# Swaps in a minibinder against a LOB domain-containing protein

The target, a LOB domain-containing protein from flowering plants (Mesangiospermae): MAGSGGTPCASCKLLRRRCTAECVFAPYFPAEEAQRFAMVHRVFGASNVSKMLQEVPAAQRADAVSSLVYEANARVRDPVYGCVAAISFLQQQVSHLQMQLALAHAETSALQLQLQDERQQHILVQNAHHQLMLQEACLKQESMWT

The starting minibinder, 77 residues long: DEDDEEEEERKELAKKYKKALIEFLKWVKANGIKLSEEAKRHVKMRAKLYKIALKNYGVYEGLEELEELVEEVVENN

A model of the two together, with the target as the first chain:
Amino acid sequence: MAGSGGTPCASCKLLRRRCTAECVFAPYFPAEEAQRFAMVHRVFGASNVSKMLQEVPAAQRADAVSSLVYEANARVRDPVYGCVAAISFLQQQVSHLQMQLALAHAETSALQLQLQDERQQHILVQNAHHQLMLQEACLKQESMWT
Amino acid sequence: DEDDEEEEERKELAKKYKKALIEFLKWVKANGIKLSEEAKRHVKMRAKLYKIALKNYGVYEGLEELEELVEEVVENN
């Protein structure tokens, strides 16, 4: 089969250069993935992407490309947080759980104050009852002396 | 000229996102959050890619701090 007339990968097509068998982009940006490469190139630059892929072990390069593509897409949706979009989702989940925990602590504190108030009312009632019983005993003792 | 302007924009964005990742890792550390193994690999890959990009621009500020945070928060638990 003649491979010499093959379509250059998306990166070589955009960069207007010859696509060789040693092209680091070709396995991850075939010609039909032109939009993915265009976005990654815009965000990082082809020189940086090439250096990144060469410095990453070959077994991890597919993950690196996925990370770069995800990052580039995230910038369209959130220019401030872009590359940390997945991290931002985790931050939102933790913030939500922290808010729920704070609400639970507030409920616990309110219940503790309610219990303290109920104990104080009980003590006051017991003290009033005790004072009344003492007063009755004193009155009975006085009547014995006629 | 156009290439210079685009490259300067990429440089500034890379610096901005490096700073965002540092702040995220500080927040993870401060709150005692345990990341899943998948999240750890994801964060580690992103930190590596930003380090490479910034070194290519000649920007070294904050890279040692980023590496220390990744080691402390992601690699060493």

The target site is mostly helical. It includes the stretch from H41 to G45, hydrophobic side chains such as M52, L68 and V84, charged ones such as K51, E55, E71 and R75, and a loop at P79 to Y81. All structures and outcomes here are computed rather than measured, so each verdict on binding is a prediction from a modelled interface.

Each design is compared with the parent sequence, meaning the best so far, and every swap is in the binder. The starting binder has no reliable placement on the target.

1. Does R10S hurt the binder's binding? Prediction: Yes, it hurts. Position 10 lies in the binder's first helix, and neither the long, charged arginine nor the small serine gives a dependable pose, so there are no contacts to explain the decline. The parent sequence stays.

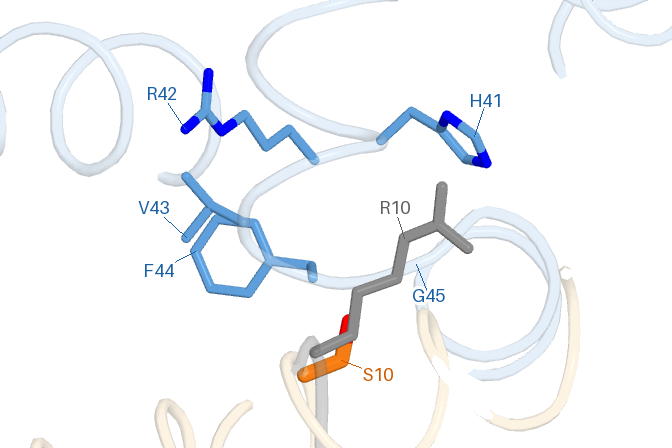
R10S near target H41 to G45, with the old side chain gray, the new one orange and target residues blue. The close-ups each come from a single predicted structure, whose polar contacts are dashed; the text counts only contacts that most of the models share.

2. Is binding to the target diminished in the R10Y variant? Prediction: No, it is enhanced. The binder now takes a defined position, with Y10 resting against target F44 and M52. An aromatic ring probably suits these hydrophobic side chains better than a charged group does. R10Y is carried forward.

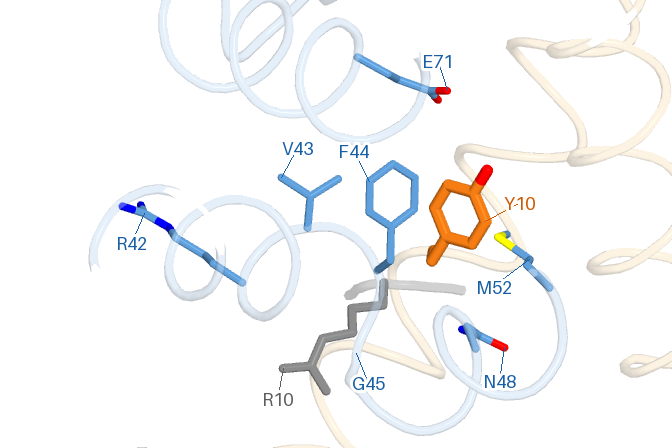
R10Y beside target F44, G45, N48 and M52.

3. Is this binder improved by Y10W/R46F/I52K? Prediction: It appears not; binding worsens greatly. In the parent sequence, Y10 meets target F44 and M52. On the binder's second helix, R46 grazes target S67, Y70 and C83, and I52 lies against target M52 and E55. The variant has no reliable pose. A bulkier ring at 10 or a charge at 52 could be responsible, but the swaps cannot be separated, and none is kept.

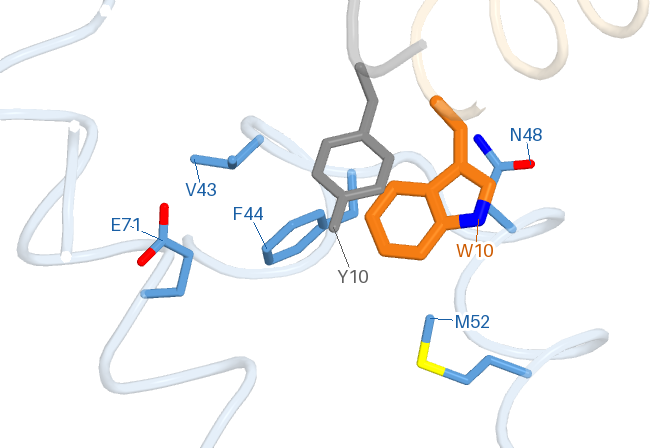
Y10W beside target V43, F44 and M52.

4. Is binding to the target lower or higher after A14F/Y17W/N56D? Prediction: Much higher. In the first helix, A14 has no lasting contact, whereas F14 reaches target F44, N48 and M52. Y17 lies against target E71, C83 and V84; W17 instead meets target V43, F44 and R75 and hydrogen-bonds to the backbone of target P79. In the second helix, D56 keeps the asparagine's contact with target K51 and adds a salt bridge. The binder shifts, so that Y10 leaves target M52 for G45 and hydrogen-bonds to the target backbone at H41 and R42, while binder E6 and E7 lose contacts. Greater aromatic burial and charge pairing plausibly contribute, though no swap can be credited alone. All three are carried forward.

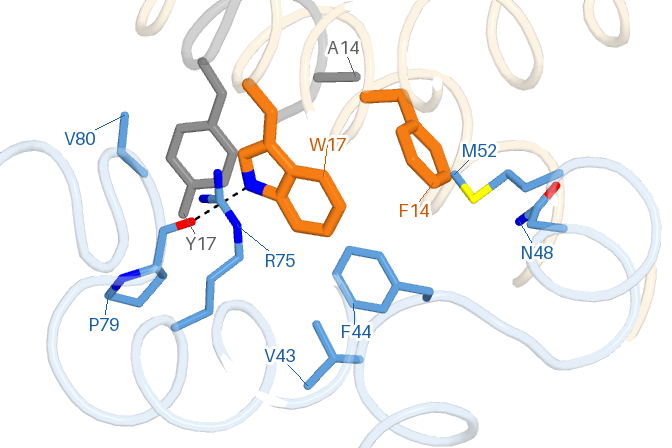
Y17W and A14F among target V43, F44, N48, M52, R75 and P79.

5. If F24V/K48V/L49V were adopted, would it be worth keeping for binding? Prediction: No, binding declines steeply. In the parent sequence, first-helix F24 covers target V84. On the second helix, K48 hydrogen-bonds to target Q60, and L49 nestles among target M52, A64 and L68. With the valines, no dependable pose remains. Valine is shorter, offers no side-chain hydrogen bond and is less at home in a helix, any of which may matter.

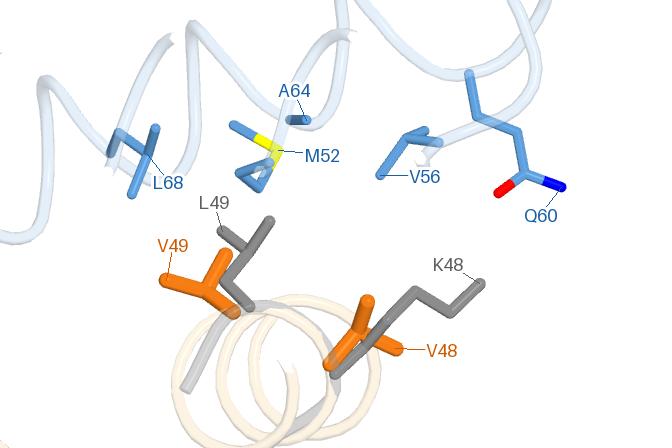
L49V and K48V near target M52, Q60, A64 and L68.

6. Does L49F hurt the binder's binding? Prediction: Yes, it does. Like leucine, the ring touches target M52 and L68, but it leaves target A64 for F44, N48 and V49. The binder moves, parting its F14 from target M52, its M45 from target D63 and its K48 from target Q60. The ring seems too large to fit without displacing its neighbours, and L49 stays.

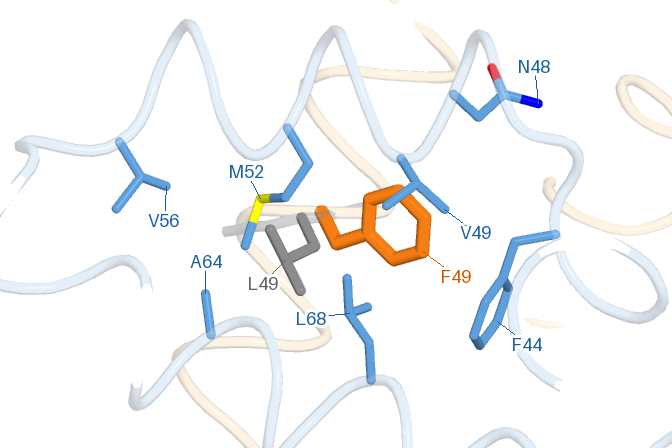
L49F among target F44, N48, V49, M52, A64 and L68.

7. Is binding diminished in the F24L/L35Y/M45K variant? Prediction: Yes, severely. Before the swaps, F24 touches target V84, the binder's loop residue L35 has no regular partner, and second-helix M45 lies along target D63, A64 and S67. Afterwards the binder cannot be placed with confidence. Losing the ring at 24 or putting a charge into the packing at 45 may be costly, but neither is tested alone. The swaps are dropped.

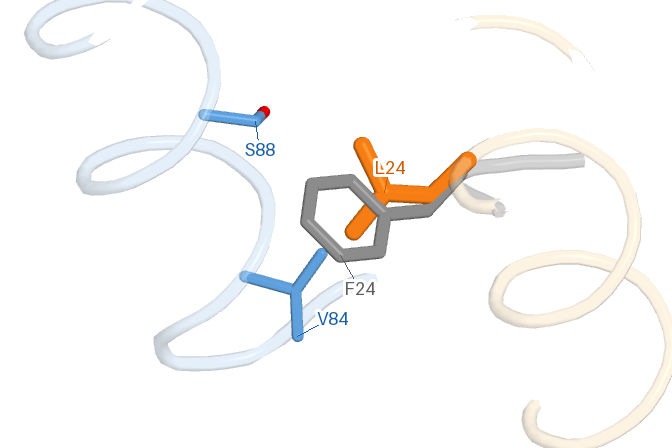
F24L near target V84 and S88, with the variant overlaid on the parent sequence's pose.

8. Is this binder improved by Y10N/H42W/D56W? Prediction: It appears not; binding is far worse. In the parent sequence, Y10 bonds to the target backbone at H41 and R42 and rests on target F44 and G45. Second-helix H42 meets target S67 and Y70, and D56 pairs with target K51. The variant finds no settled pose, perhaps because asparagine lacks the tyrosine's reach or the tryptophans crowd their sites. The parent sequence stands.

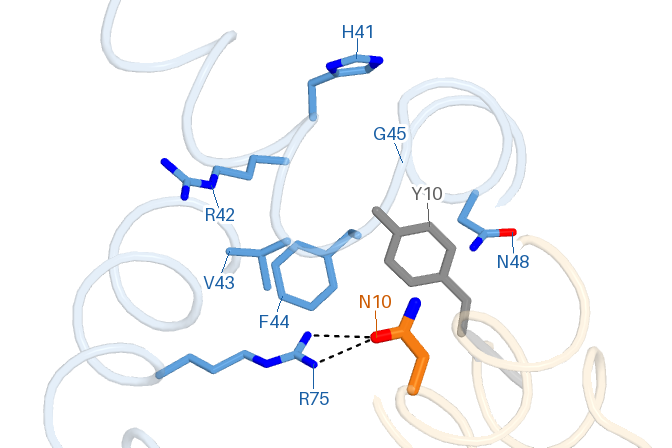
Y10N beside target H41, R42, F44 and G45.

9. Is binding lower or higher after Y10I? Prediction: Much lower. Isoleucine still touches target F44, but loses target G45 and the hydrogen bonds to the target backbone at H41 and R42. Elsewhere, binder W27 gains target Q91 and binder M45 loses target S67. Hydrophobicity alone seems insufficient at position 10, where tyrosine also supplies length and a hydrogen-bond donor. Y10 stays.

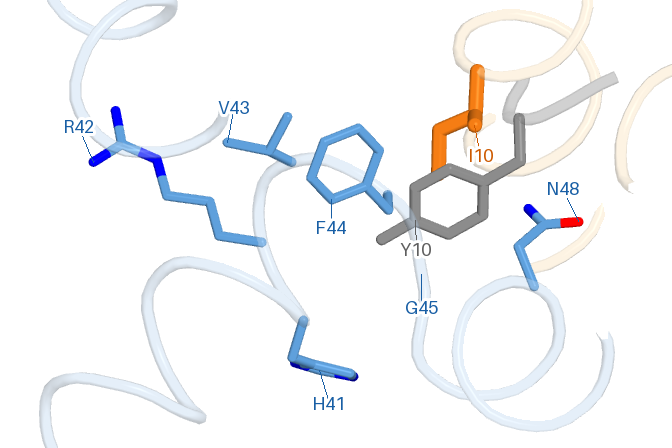
Y10I beside target H41 to G45.

10. If D56A were adopted, would it be worth keeping for binding? Prediction: No, binding falls sharply. Aspartate lies against target K51 and forms a salt bridge with it, while the alanine variant has no trustworthy pose. A methyl group may be a poor partner for this charged part of the target, although the swap does not distinguish loss of charge from loss of polarity.

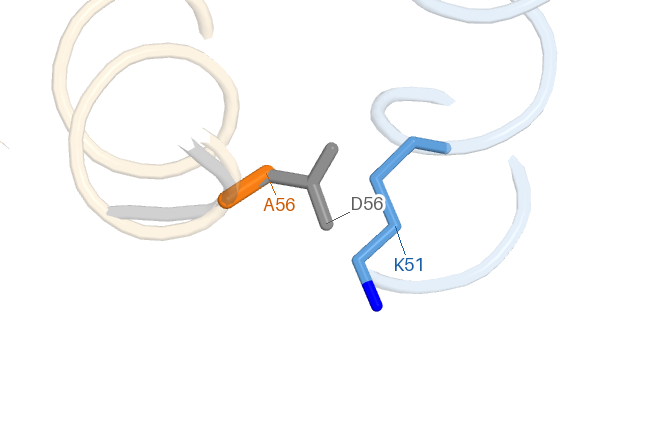
D56A near target K51, with the variant overlaid on the parent sequence's pose.

11. Does Y10R/H42Q/I52Y hurt the binder's binding? Prediction: Yes, badly. R10 reproduces the tyrosine's backbone bonds and packing, and Y52 meets target M52 and E55 as isoleucine does. Q42 trades the histidine's packing against target S67 and Y70 for a hydrogen bond to that serine. Binder L49 and A53 gain contacts, but F14, M45 and K48 lose target M52, D63 and Q60, respectively. Those losses also occur with L49F and may signal poorer seating; the contacts at the swapped positions explain little. Nothing is kept.

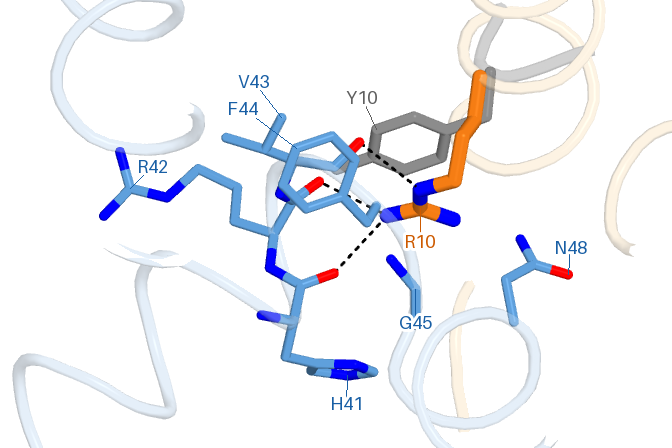
Y10R near target H41 to G45, with the old binder overlaid on the new pose.

12. Is binding diminished in the W17Q variant? Prediction: Yes, it is diminished. Tryptophan lies against target V43, F44 and R75 and bonds to the backbone of target P79, whereas glutamine only brushes target F44 and E71. Binder Y10 gains target V43 but loses its bond to target R42. Glutamine can donate a hydrogen bond, yet it apparently cannot fill this space. W17 stays.

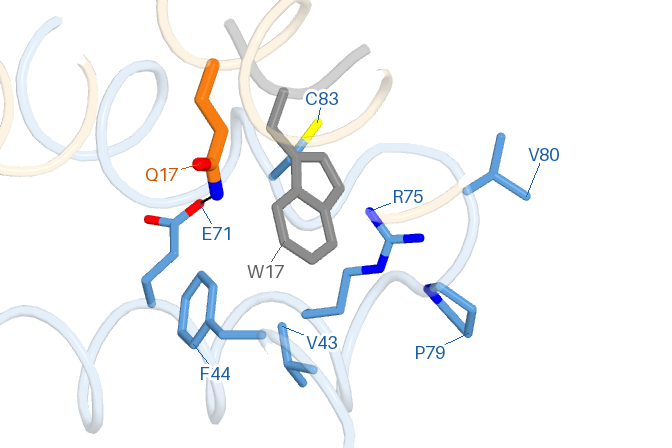
W17Q among target V43, F44, E71, R75 and P79.

13. Is this binder improved by I52F? Prediction: It appears not; binding worsens drastically. Isoleucine sits against target M52 and E55, and with phenylalanine the binder has no reliable placement. A rigid ring may fit poorly here. However, tyrosine keeps these contacts in design 11, which also fares badly, so a simple clash is an uncertain explanation. I52 is retained.

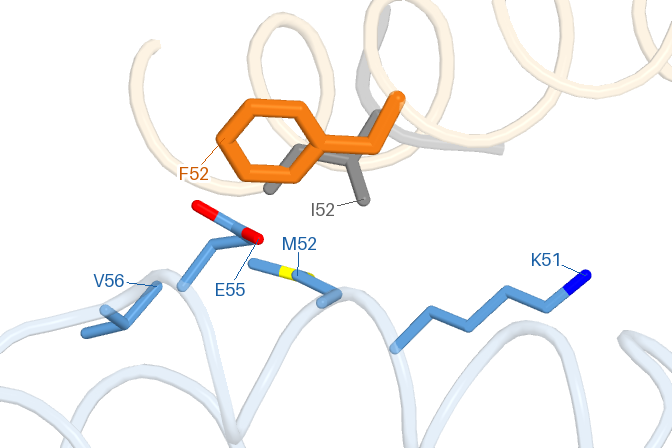
I52F near target K51, M52, E55 and V56.

14. Is binding lower or higher after W17F? Prediction: Lower. The smaller ring keeps target F44 and R75 but loses target V43, and it has no NH to offer the backbone of target P79. Binder W27 and R46 gain target Q91 and C83, respectively, while binder M45 leaves target D63 and S67. Aromatic character seems to supply only part of what tryptophan offers, and the swap is dropped.

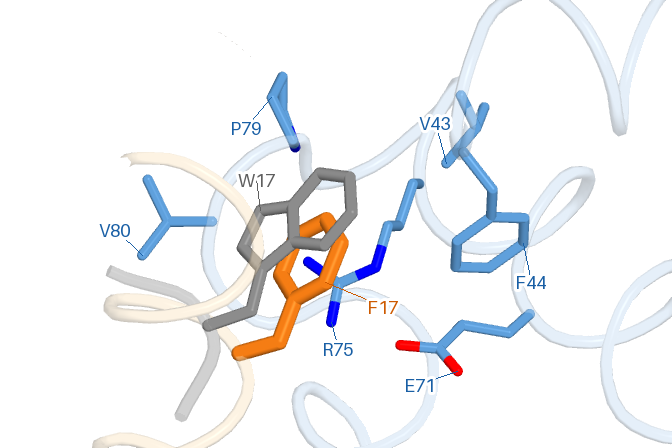
W17F among target V43, F44, R75 and P79.

15. If W17L were adopted, would it be worth keeping for binding? Prediction: No, binding declines with it. Leucine touches target E71 in place of all the tryptophan's partners. Binder A53 gains target M52, but Y10 loses its bonds to the target backbone at H41 and R42. Together with the glutamine and phenylalanine results, this suggests that position 17 benefits from a broad ring and a donor in the same side chain.

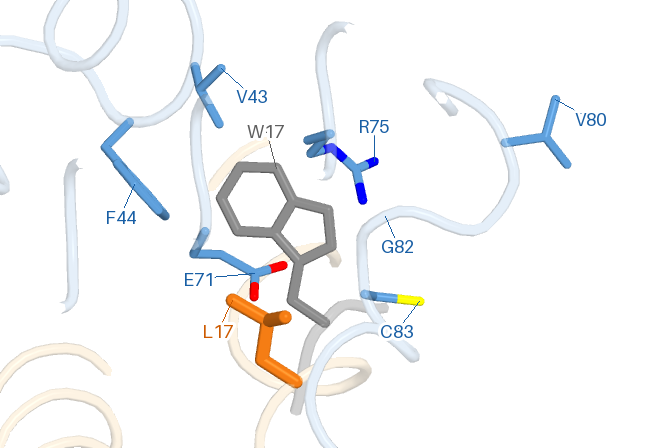
W17L near target V43, F44, E71 and R75.

16. Does R46M hurt the binder's binding? Prediction: No, it helps. On the second helix, R46 forms a salt bridge with target E71 but also sits close to the positive target R75. Methionine gives up the bridge and fits against target F44, S67 and E71. Binder W27 and I33 gain target Q91, and binder H42 gains target E71. Relief of repulsion and added hydrophobic packing probably outweigh the lost charge pair. R46M is carried forward.

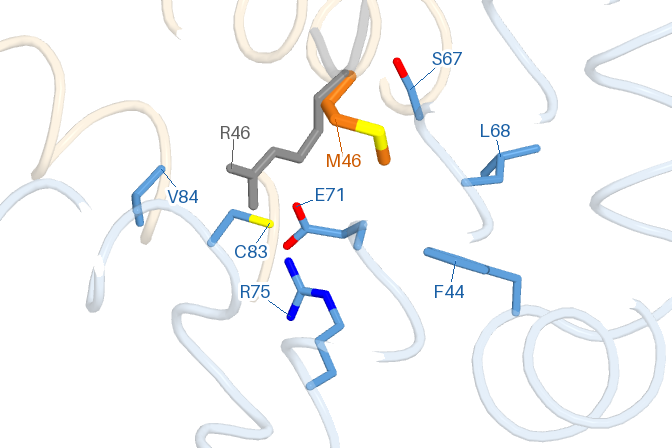
R46M among target F44, S67, E71 and R75.

17. Is binding diminished in the I33V/M46Y/A53V variant? Prediction: Yes, greatly. In the binder's loop, the shorter V33 loses the isoleucine's hold on target Q91. Y46 keeps target S67 and E71, hydrogen-bonding to the latter, but loses target F44. On the second helix, A53 skims target M52, whereas V53 meets target N48. Despite some gains elsewhere, binder F14 leaves target M52, W27 leaves target S88, and H42 loses its bond to target E71. Extra bulk on the second helix may disturb the fit, though no swap is isolated. None is kept.

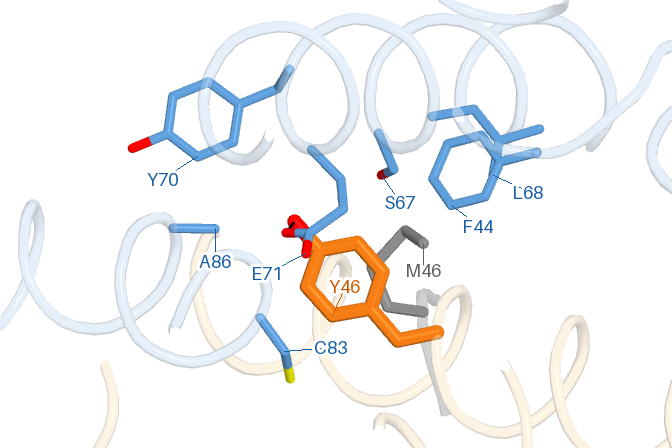
M46Y among target F44, S67, Y70 and E71.

18. Is this binder improved by D56S? Prediction: It appears not; binding is about the same. Serine still touches target K51, without the salt bridge. Since alanine fares so poorly here, albeit in an earlier parent sequence, a small polar side chain may matter more than the negative charge itself. The parent sequence keeps D56.

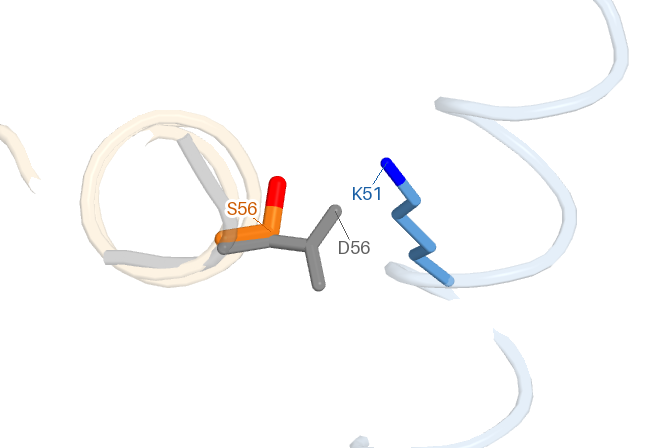
D56S beside target K51.

19. Is binding lower or higher after L13N? Prediction: Neither; it is essentially the same. This first-helix position makes no sustained contact with the target as either leucine or asparagine, which probably explains the tolerance. Binder E7 gains a hydrogen bond to target S47, while Y10 gains target V43 and loses a bond to the backbone of target G45. L13 stays.

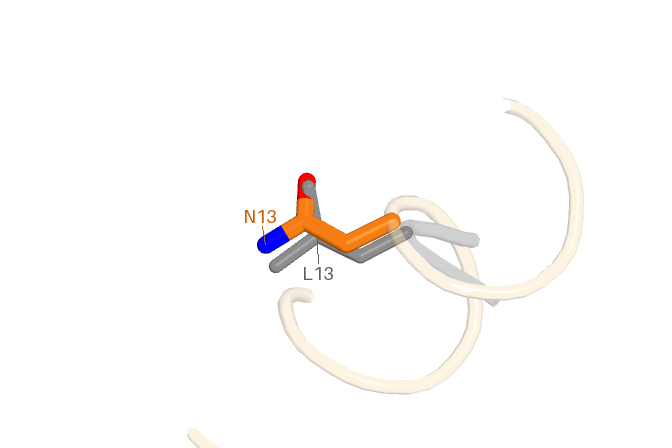
L13N, with no target residue close enough to be drawn.

Design 16 is the best overall. It carries R10Y/A14F/Y17W/R46M/N56D, has a confidently modelled interface and is predicted to bind far better than the start.

Its sequence: DEDDEEEEEYKELFKKWKKALIEFLKWVKANGIKLSEEAKRHVKMMAKLYKIALKDYGVYEGLEELEELVEEVVENN

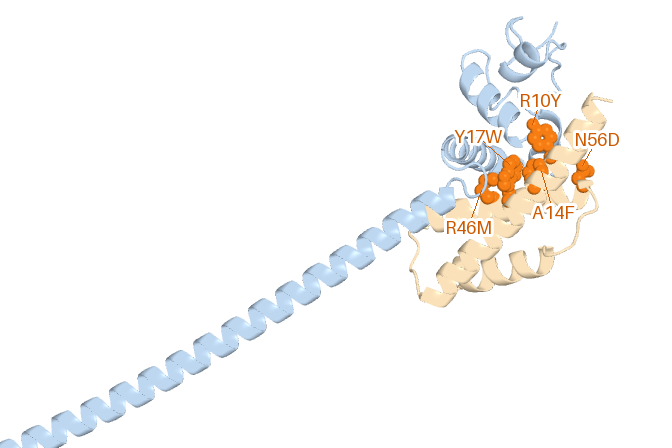
The whole final complex, with the target pale blue, the binder pale orange and side chains that differ from the start as orange spheres.

Against this target, the predictions favor aromatic side chains on the binder's first helix, gathered around target F44. Y10 adds hydrogen bonds to the target backbone at R42 and G45, and W17 does so at target P79. F14 extends the packing to target N48 and M52, though it is never tested alone. Further along, binder F24 covers target V84 and I87, and W27 meets target S88 and Q91.

On the second helix, they favor nonaromatic hydrophobic side chains at 46, 49 and 52 (methionine, leucine and isoleucine), with aspartate or serine at 56 facing target K51. Binder H42, M45 and K48 support this face, though their individual worth is untested. The predictions argue against a positive charge at 46 near target R75, phenylalanine at 49 or 52, alanine at 56, and smaller replacements for Y10 or W17 that give up their hydrogen bonds to the target backbone.